# Side-chain changes in a nanobody directed at a response regulator

A protein surface that mixes charged helices with exposed loop backbone and aliphatic side chains poses a problem of balance: a binder must cover nonpolar groups without leaving the neighbouring polar ones stripped of water and unpaired. The target here, a response regulator transcription factor from Pseudomonadota, presents such a surface.

Target sequence: MPTAIIADDEDLPRSELRRMLAELWPALDILAECEHGADALEAIQQRRPDIAFLDIRMPGISGLDVAHAVNGRCHAVFTTAYENHALEAFEAGAIDYLLKPIARERLQQAVARLQERLDAAKPAPDLTGLMAELDRRLRPLEAAKRITWISASVGDVIKLFPVDDILFFESDEKYTRVVSRDDEAHVRKPLRELLEGLDPERFWQIHRGVVVRADAIARARRDEMGRITVEIRGRDDKLKVSQAYAWRFRTM

Starting nanobody (VHH) sequence: EVQLVESGGRLVRTGGSLRLSCAASGSTSSLYAMGWFRQAPGKEREVVALIEWDTGRSWHADFVKGRFTISRDNAKNTVYLQMNSLKPEDTAVYYCAARSPNSLSYYWGQGTQVTVSS

Predicted starting complex, target first:
């Protein structure tokens, strides 16, 4: 009878995974549910499960730390909120992972692969080099620090724009225009580089050359041809939305 | 950036004791976890012990449990490995490792050689 543990520092994802496994893999015996990596490591040493479902980003000792420490003892399946191409490293290393929120079809596929590996008595994948490869792929994304200020040189003056005050950015041929409530300036940094430091929930790209603060939008107007223009609270600016970004303005 | 410097490795006799130290420097205010790994010639690097930086929760691999103890001194940004009842099988290069909350990999030290003679 196959055995597993689940480790996730959040109650809801942990209980949902247990519930879904009970439906999709009734023969699987969940020996322990753990809220942190130290408990997960201890449970794996004492209970010797076949499988460990591990949240990557537990505080302190992480799911990757757990998997590395028990390398070869059990099969690791990682759960993660990461949605970007950095997950290709997991696939290249033949490491099972599940994006949160966990989709039933994805879990069913993972269960099938785990059953096959257990039936064939295959060893767990070696993680020795995987952490370094993941760091190389994920470091640029995690190292992209949020910009809190933008500085612009205007003659012999340096203007400082707190990101919290910025309403929109607009690029032209060589410069990015930074517009706040009370001031504006041009900077030489390309809009794409600025966008890497901005919170994508707070700042929306609406055009290849326009990024707008979401809560600064007063309204979006659609004309008869389907073209969308954004209006900014307290200003007369009208910002065009390109077709590639129109999805931002679909009605619910 | 975090830099790690191990010290304390040397030749000891079977049954002896040894204490390894690892000093962390640089951007250490965000460390999440530290640990000790070892690598014997021709073998893969394996984890020996881990410790959570904030809580002091620790874990030790079965092959060293009861003999080795990891500890930390947050004021000195230093982690230690107390090694008792040493066996020839403990002969390896011991590496200090540290991880920050935004990294999925470890920063590594240069390693310190521990050799246990019969």
């Amino acid at each position: 009878m196959p055995t597993a543990i689940i480790a996730d520092d959040e109650d809801l994802p942990r209980s949902e995974l247990r519930r879904m496994l009970a439906e999709l893999w009734p023969a699987l015996d969940i020996l322990a549910e753990c809220e942190h990596g130290a408990d997960a490591l201890e449970a794996i040493q004492q209970r010797r499960p076949d499988i460990a479902f591990l949240d990557i980003r537990m505080p302190g000792i992480s799911g990757l730390d757990v998997a590395h420490a028990v390398n070869g003892r059990c099969h690791a399946v990682f759960t993660t909120a990461y949605e970007n191409h950095a997950l290709e490293a997991f696939e290249a290393g033949a490491i099972d992972y599940l994006l949160k929120p966990i989709a039933r079809e994805r879990l069913q596929q993972a269960v099938a692969r785990l059953q096959e590996r257990l039936d064939a008595a295959k060893p767990a994948p070696d993680l020795t080099g995987l952490m370094a490869e993941l760091d190389r792929r994920l470091r640029p994304l995690e190292a992209a620090k949020r910009i809190t200020w933008i500085s612009a040189s205007v003659g012999d003056v340096i203007k400082l724009f707190p990101v919290d005050d910025i309403l929109f950015f607009e690029s032209d041929e060589k410069y990015t225009r930074v517009v706040s409530r009370d001031d504006e300036a041009h900077v030489r940094k390309p809009l794409r580089e600025l966008l890497e430091g901005l919170d994508p929930e707070r700042f929306w790209q609406i055009h290849r050359g326009v990024v707008v603060r979401a809560d600064a939008i007063a309204r979006a107007r659609r004309d008869e041809m389907g073209r969308i223009t954004v209006e900014i609270r307290g200003r007369d600016d009208k910002l065009k939305v390109s077709q590639a970004y129109a999805w931002r303005f679909r009605t619910m | 950036e975090v830099q790690l410097v191990e010290s304390g490795g040397r030749l000891v006799r079977t049954g002896g004791s040894l204490r390894l130290s690892c000093a962390a420097s640089g951007s250490t205010s965000s460390l999440y976890a530290m640990g000790w790994f070892r690598q014997a010639p021709g073998k893969e690097r394996e984890v020996v012990a881990l410790i959570e930086w904030d809580t002091g929760r620790s874990w030790h691999a079965d092959f060293v449990k009861g003999r080795f103890t990891i500890s930390r001194d947050n004021a000195k940004n230093t982690v230690y490995l107390q090694m008792n009842s040493l066996k020839p099988e403990d002969t390896a290069v011991y590496y200090c490792a540290a991880r920050s909350p935004n990294s999925l990999s470890y920063y590594w030290g240069q390693g310190t050689q521990v050799t246990v003679s019969s």

All structures and outcomes are model predictions, and experiments might show otherwise. Numbering is sequential along each chain and follows no antibody scheme.

In the starting model, binder Y32, L50 and E52 cover the target's P59–I61 loop, and binder W59 rests against target L41, Q45 and A69. CDR3 reaches target L64, D65, D135 and L138.

## 1. A33Y and L104I

For the A33Y/L104I variant, predicted affinity falls sharply relative to the starting design, which remains the running best. Originally, A33 in CDR1 grazes target G60 and D65, while L104 in CDR3 lies against target L64 and L138. The variant cannot be placed reliably. Tyrosine may crowd the space that alanine occupies, but its effect is inseparable from that of the isoleucine.

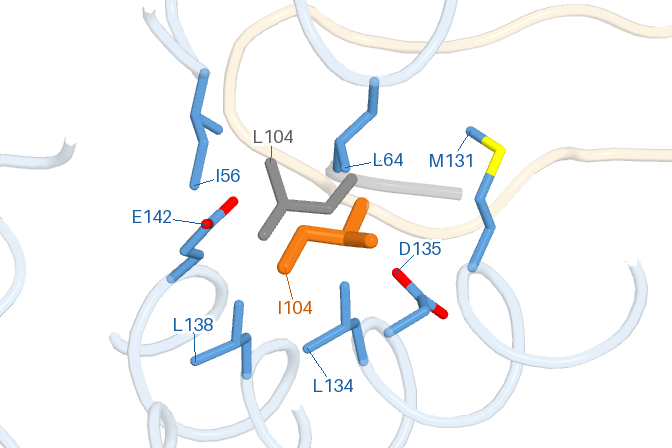
L104I overlaid on the earlier pose near target L64, D135 and L138, with the old side chain gray, the new one orange and target residues blue. These views use one predicted model apiece and draw its polar contacts as dashes; some don't hold up in repeat predictions, and the text doesn't count them.

## 2. L50K and R57P

With L50K and R57P, the binder likely ranks far below the running best. Both positions lie in CDR2, where L50 meets target I61 and R57 lies along target H36 and A38. No dependable pose emerges. Burying a charge against isoleucine and restricting the backbone with proline are both plausible costs.

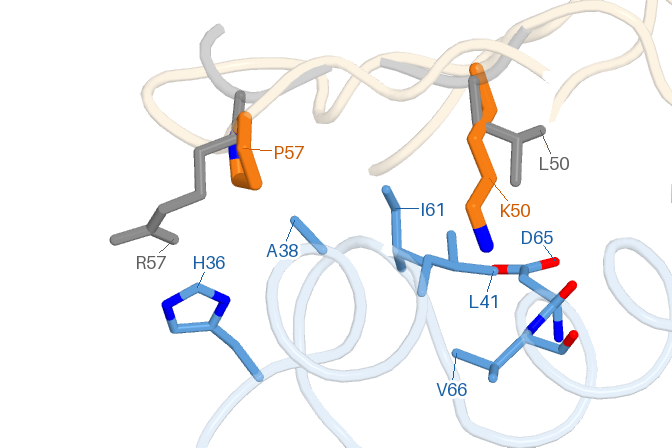
L50K and R57P overlaid on the earlier pose, with target H36, A38 and I61.

## 3. R57N and S103N

The R57N/S103N variant is predicted to be a much weaker binder than the running best. The shorter asparagine at binder position 57 only brushes target H36 and A38, while position 103 in CDR3 stays peripheral. The pose shifts, and binder D62 loses its backbone hydrogen bond to target Q45. New polar contacts with target R73 and R139 apparently do not compensate.

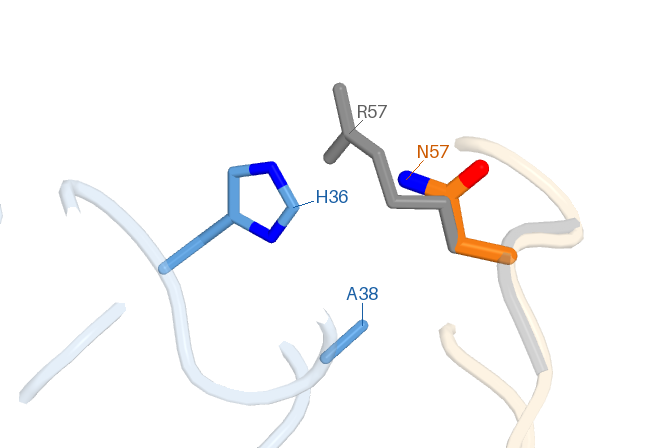
R57N beside target H36 and A38, with the old binder overlaid on the new pose.

## 4. E52F and N102Y

For the E52F/N102Y variant, computed affinity drops far below that of the running best. Beforehand, E52 in CDR2 sits against target G60 and I61, and N102 in CDR3 just reaches the target's R57. Either aromatic ring might be too bulky, but without a trustworthy pose the cause remains unresolved.

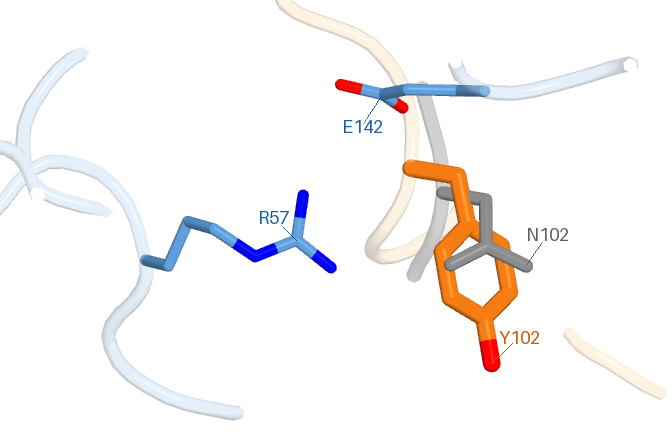
N102Y overlaid on the earlier pose, with target R57 and E142.

## 5. R57Y and R99G

With R57Y and R99G, the binder is expected to rank far below the running best. The changes remove the CDR2 arginine lying on target H36 and A38 and the CDR3 arginine that forms a salt bridge with target D65. The variant's placement is uncertain, though losing two long, cationic side chains near acidic groups could explain the result.

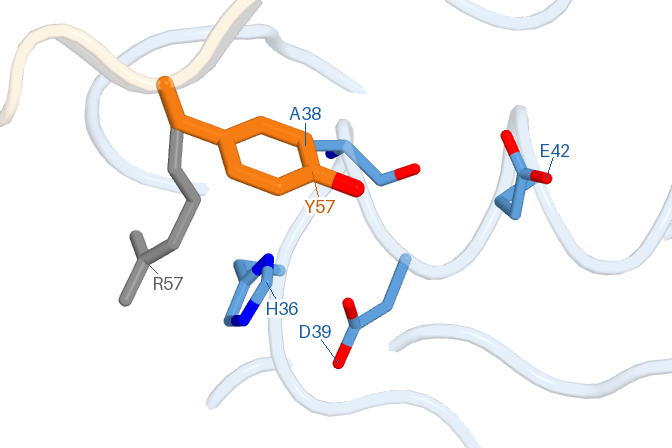
R57Y overlaid on the earlier pose, with target H36, A38, D39 and E42.

## 6. S29F

The S29F variant is predicted to be a stronger binder than the running best. Serine at this CDR1 position has no persistent target contact, whereas phenylalanine settles against target W204 as the pose shifts. The gain probably reflects nonpolar surface buried between the aromatic side chains. S29F is carried forward.

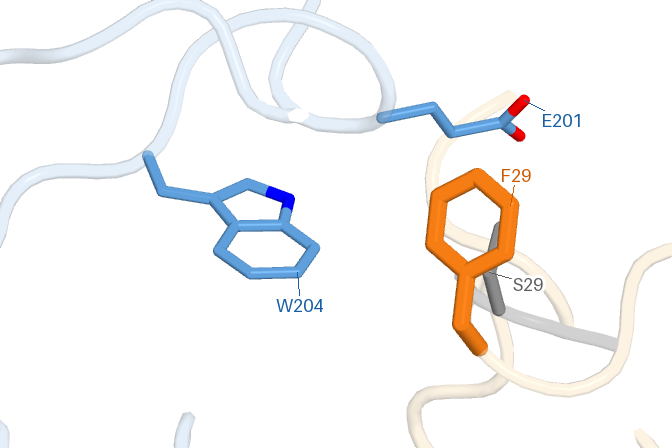
S29F with target E201 and W204, the old binder overlaid on the new pose.

## 7. S103Y

For the S103Y variant, predicted affinity stays about level with the running best. The CDR3 serine skims target D135, and tyrosine makes similarly marginal contact with target D135 and R139. The position seems to have room for a ring but little for it to engage, and S103 is retained.

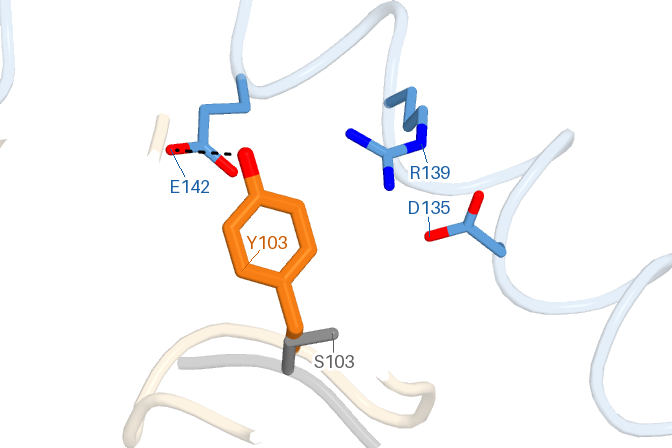
S103Y with target D135, R139 and E142, the old binder overlaid on the new pose.

## 8. Y106R

With Y106R, the binder is expected to rank above the running best. The CDR3 tyrosine hydrogen-bonds to target D65, whereas arginine forms a salt bridge there and hydrogen-bonds to target H68. A cation with several donors plausibly suits this acidic region better than a hydroxyl does. Elsewhere, binder V47 gains contact with target H68, and binder R99 loses a hydrogen bond to the target's G60 backbone. Y106R joins S29F in the running best.

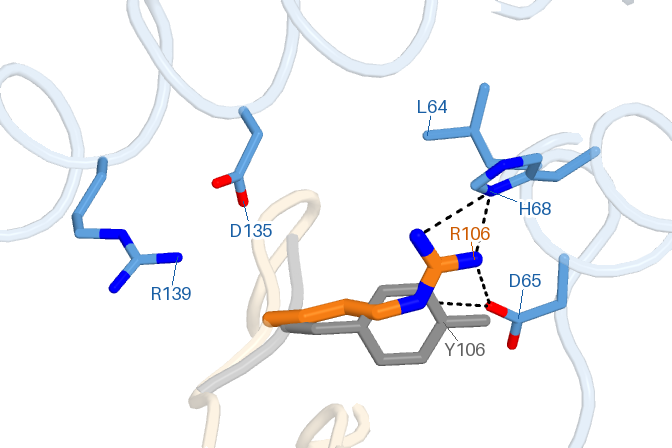
Y106R with target D65, H68 and D135, the old binder overlaid on the new pose.

## 9. Y32S and R99L

The Y32S/R99L variant is modelled as a weaker binder than the running best. In CDR1, Y32 by now only grazes target G60, while serine sits against it and hydrogen-bonds to its backbone. In CDR3, leucine keeps contact with target D65 but cannot reproduce the salt bridge. Losing arginine's polar group may outweigh the new bond, although the changes are not separated.

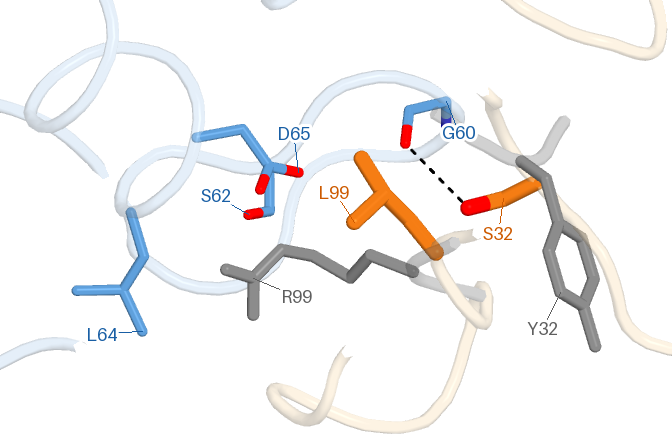
Y32S and R99L with target G60, S62 and D65.

## 10. A33Q and S105H

For the A33Q/S105H variant, predicted affinity falls steeply relative to the running best. In that design, binder A33 fits against target G60 and I61, while S105 in CDR3 touches target R139 and hydrogen-bonds to target E142. The variant yields no reliable pose. Both changes enlarge small interface residues, so crowding at either is possible.

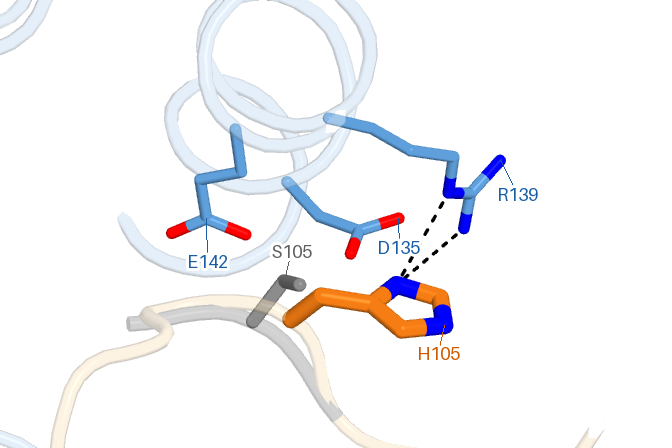
S105H with target D135, R139 and E142.

## 11. S100L and P101G

With S100L and P101G, the binder is predicted to rank above the running best. Neither original CDR3 residue holds a lasting target contact; afterwards, L100 just brushes target P200 and G101 still has none. Binder Y32, however, gains contact with target P59, and binder R99 exchanges its salt bridge with target D65 for hydrogen bonds to the backbone of target M58 and G60. Binder L104 leaves target L138. The benefit therefore seems indirect, perhaps a reshaping of CDR3, and cannot be assigned to either change alone. Both are carried forward.

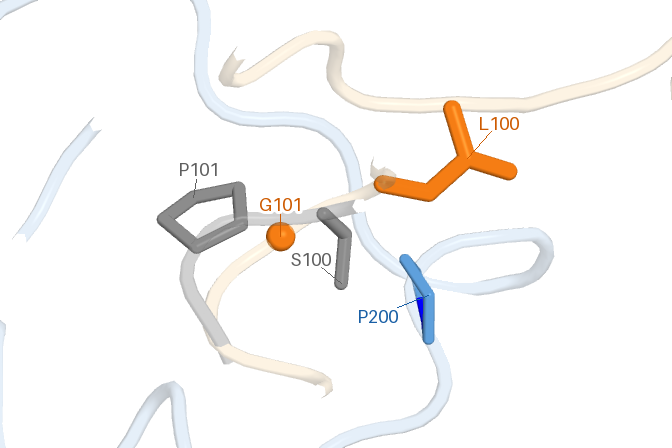
S100L and P101G with target P200.

## 12. S105W

The S105W variant is predicted to bind much more weakly than the running best. The CDR3 serine lies against target L138 and R139 and hydrogen-bonds to target E142. Tryptophan instead contacts and hydrogen-bonds to target D65, while binder A33 and R99 lose their packing against target I61 and S62, respectively. The indole appears too large for the serine's niche, disturbing the wider interface.

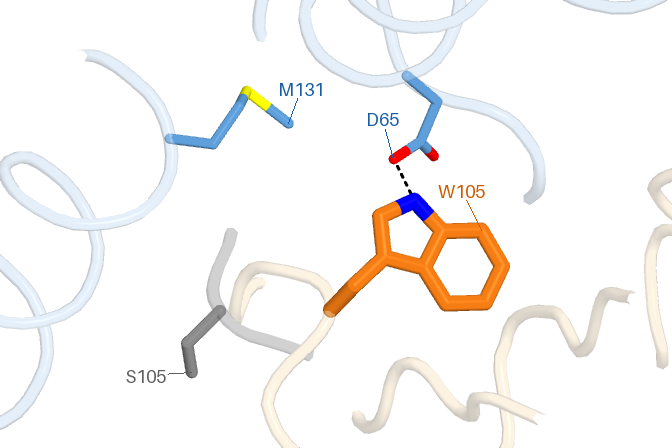
S105W with target D65 and M131, the old binder overlaid on the new pose.

## 13. R99W

For the R99W variant, computed affinity falls far below that of the running best. Arginine hydrogen-bonds to the backbone of target M58 and G60, whereas tryptophan covers target G60, I61 and D65 and hydrogen-bonds to the last. CDR2 also rearranges, with binder R57 leaving target H36 for a salt bridge with target D39. A rigid ring probably cannot replace arginine's flexible reach and multiple donors.

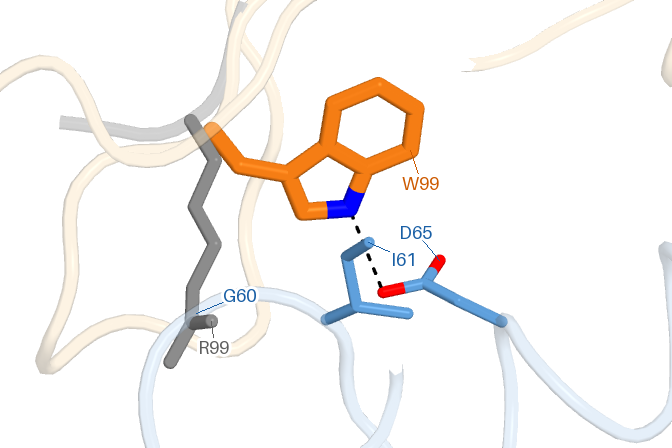
R99W with target G60, I61 and D65, the old binder overlaid on the new pose.

## 14. Y32T and R106Y

With Y32T and R106Y, the binder likely ranks far below the running best. Binder Y32 covers target P59 and G60, but threonine scarcely reaches G60. Binder R106 by now forms salt bridges with target D65 and D135 and hydrogen bonds with target H68 and R139; tyrosine engages only D65. Binder R99 regains its salt bridge, apparently to little avail. The result agrees with the earlier preference for arginine at 106, though Y32T may also contribute.

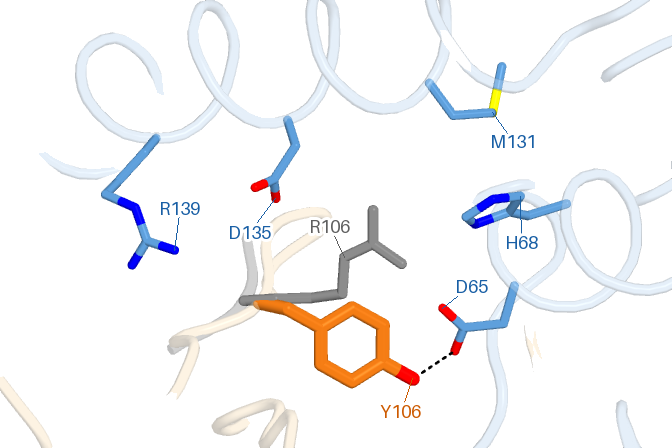
R106Y with target D65, H68, D135 and R139.

## The final design and the preferences of the site

The best design overall is variant 11, which carries S29F, S100L, P101G and Y106R. It is predicted to rank far above the starting design, and its interface is modelled with confidence.

Final sequence: EVQLVESGGRLVRTGGSLRLSCAASGSTFSLYAMGWFRQAPGKEREVVALIEWDTGRSWHADFVKGRFTISRDNAKNTVYLQMNSLKPEDTAVYYCAARLGNSLSRYWGQGTQVTVSS

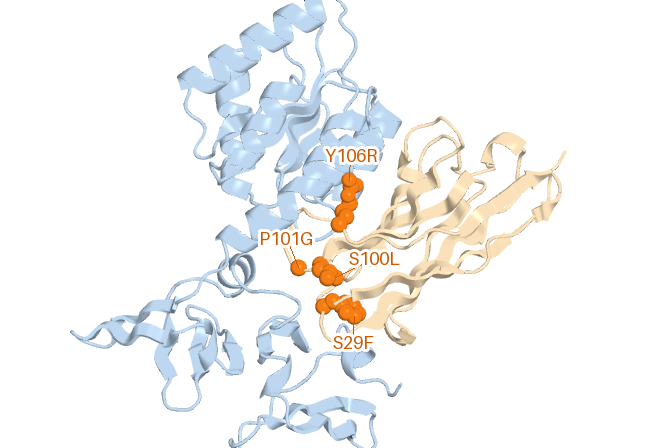
The final complex, with the target pale blue, the binder pale orange and side chains that differ from the start as orange spheres.

The predictions favor arginine at binder position 106, facing target D65 and D135, and at 99, facing the backbone of target M58 and G60. They also favor a small polar residue at 105, near target E142, and phenylalanine at 29, although its packing against target W204 gives way in the final model to a backbone hydrogen bond with target R248. Each of these preferences is supported by a single change, while L100 and G101 are favored only as a pair.

Paired changes suggest, less firmly, keeping the binder's aromatic Y32, small A33, aliphatic L50 and flexible E52 on the target's P59–I61 loop, its long R57 on target H36, and its L104 on target L64. Binder W59, D62 and K65 engage the helix around target Q45 but remain untested. The predictions disfavor bulky rings at 99 and 105 and, more tentatively, bulk at 33, charge at 50 and the loss of arginine at 57.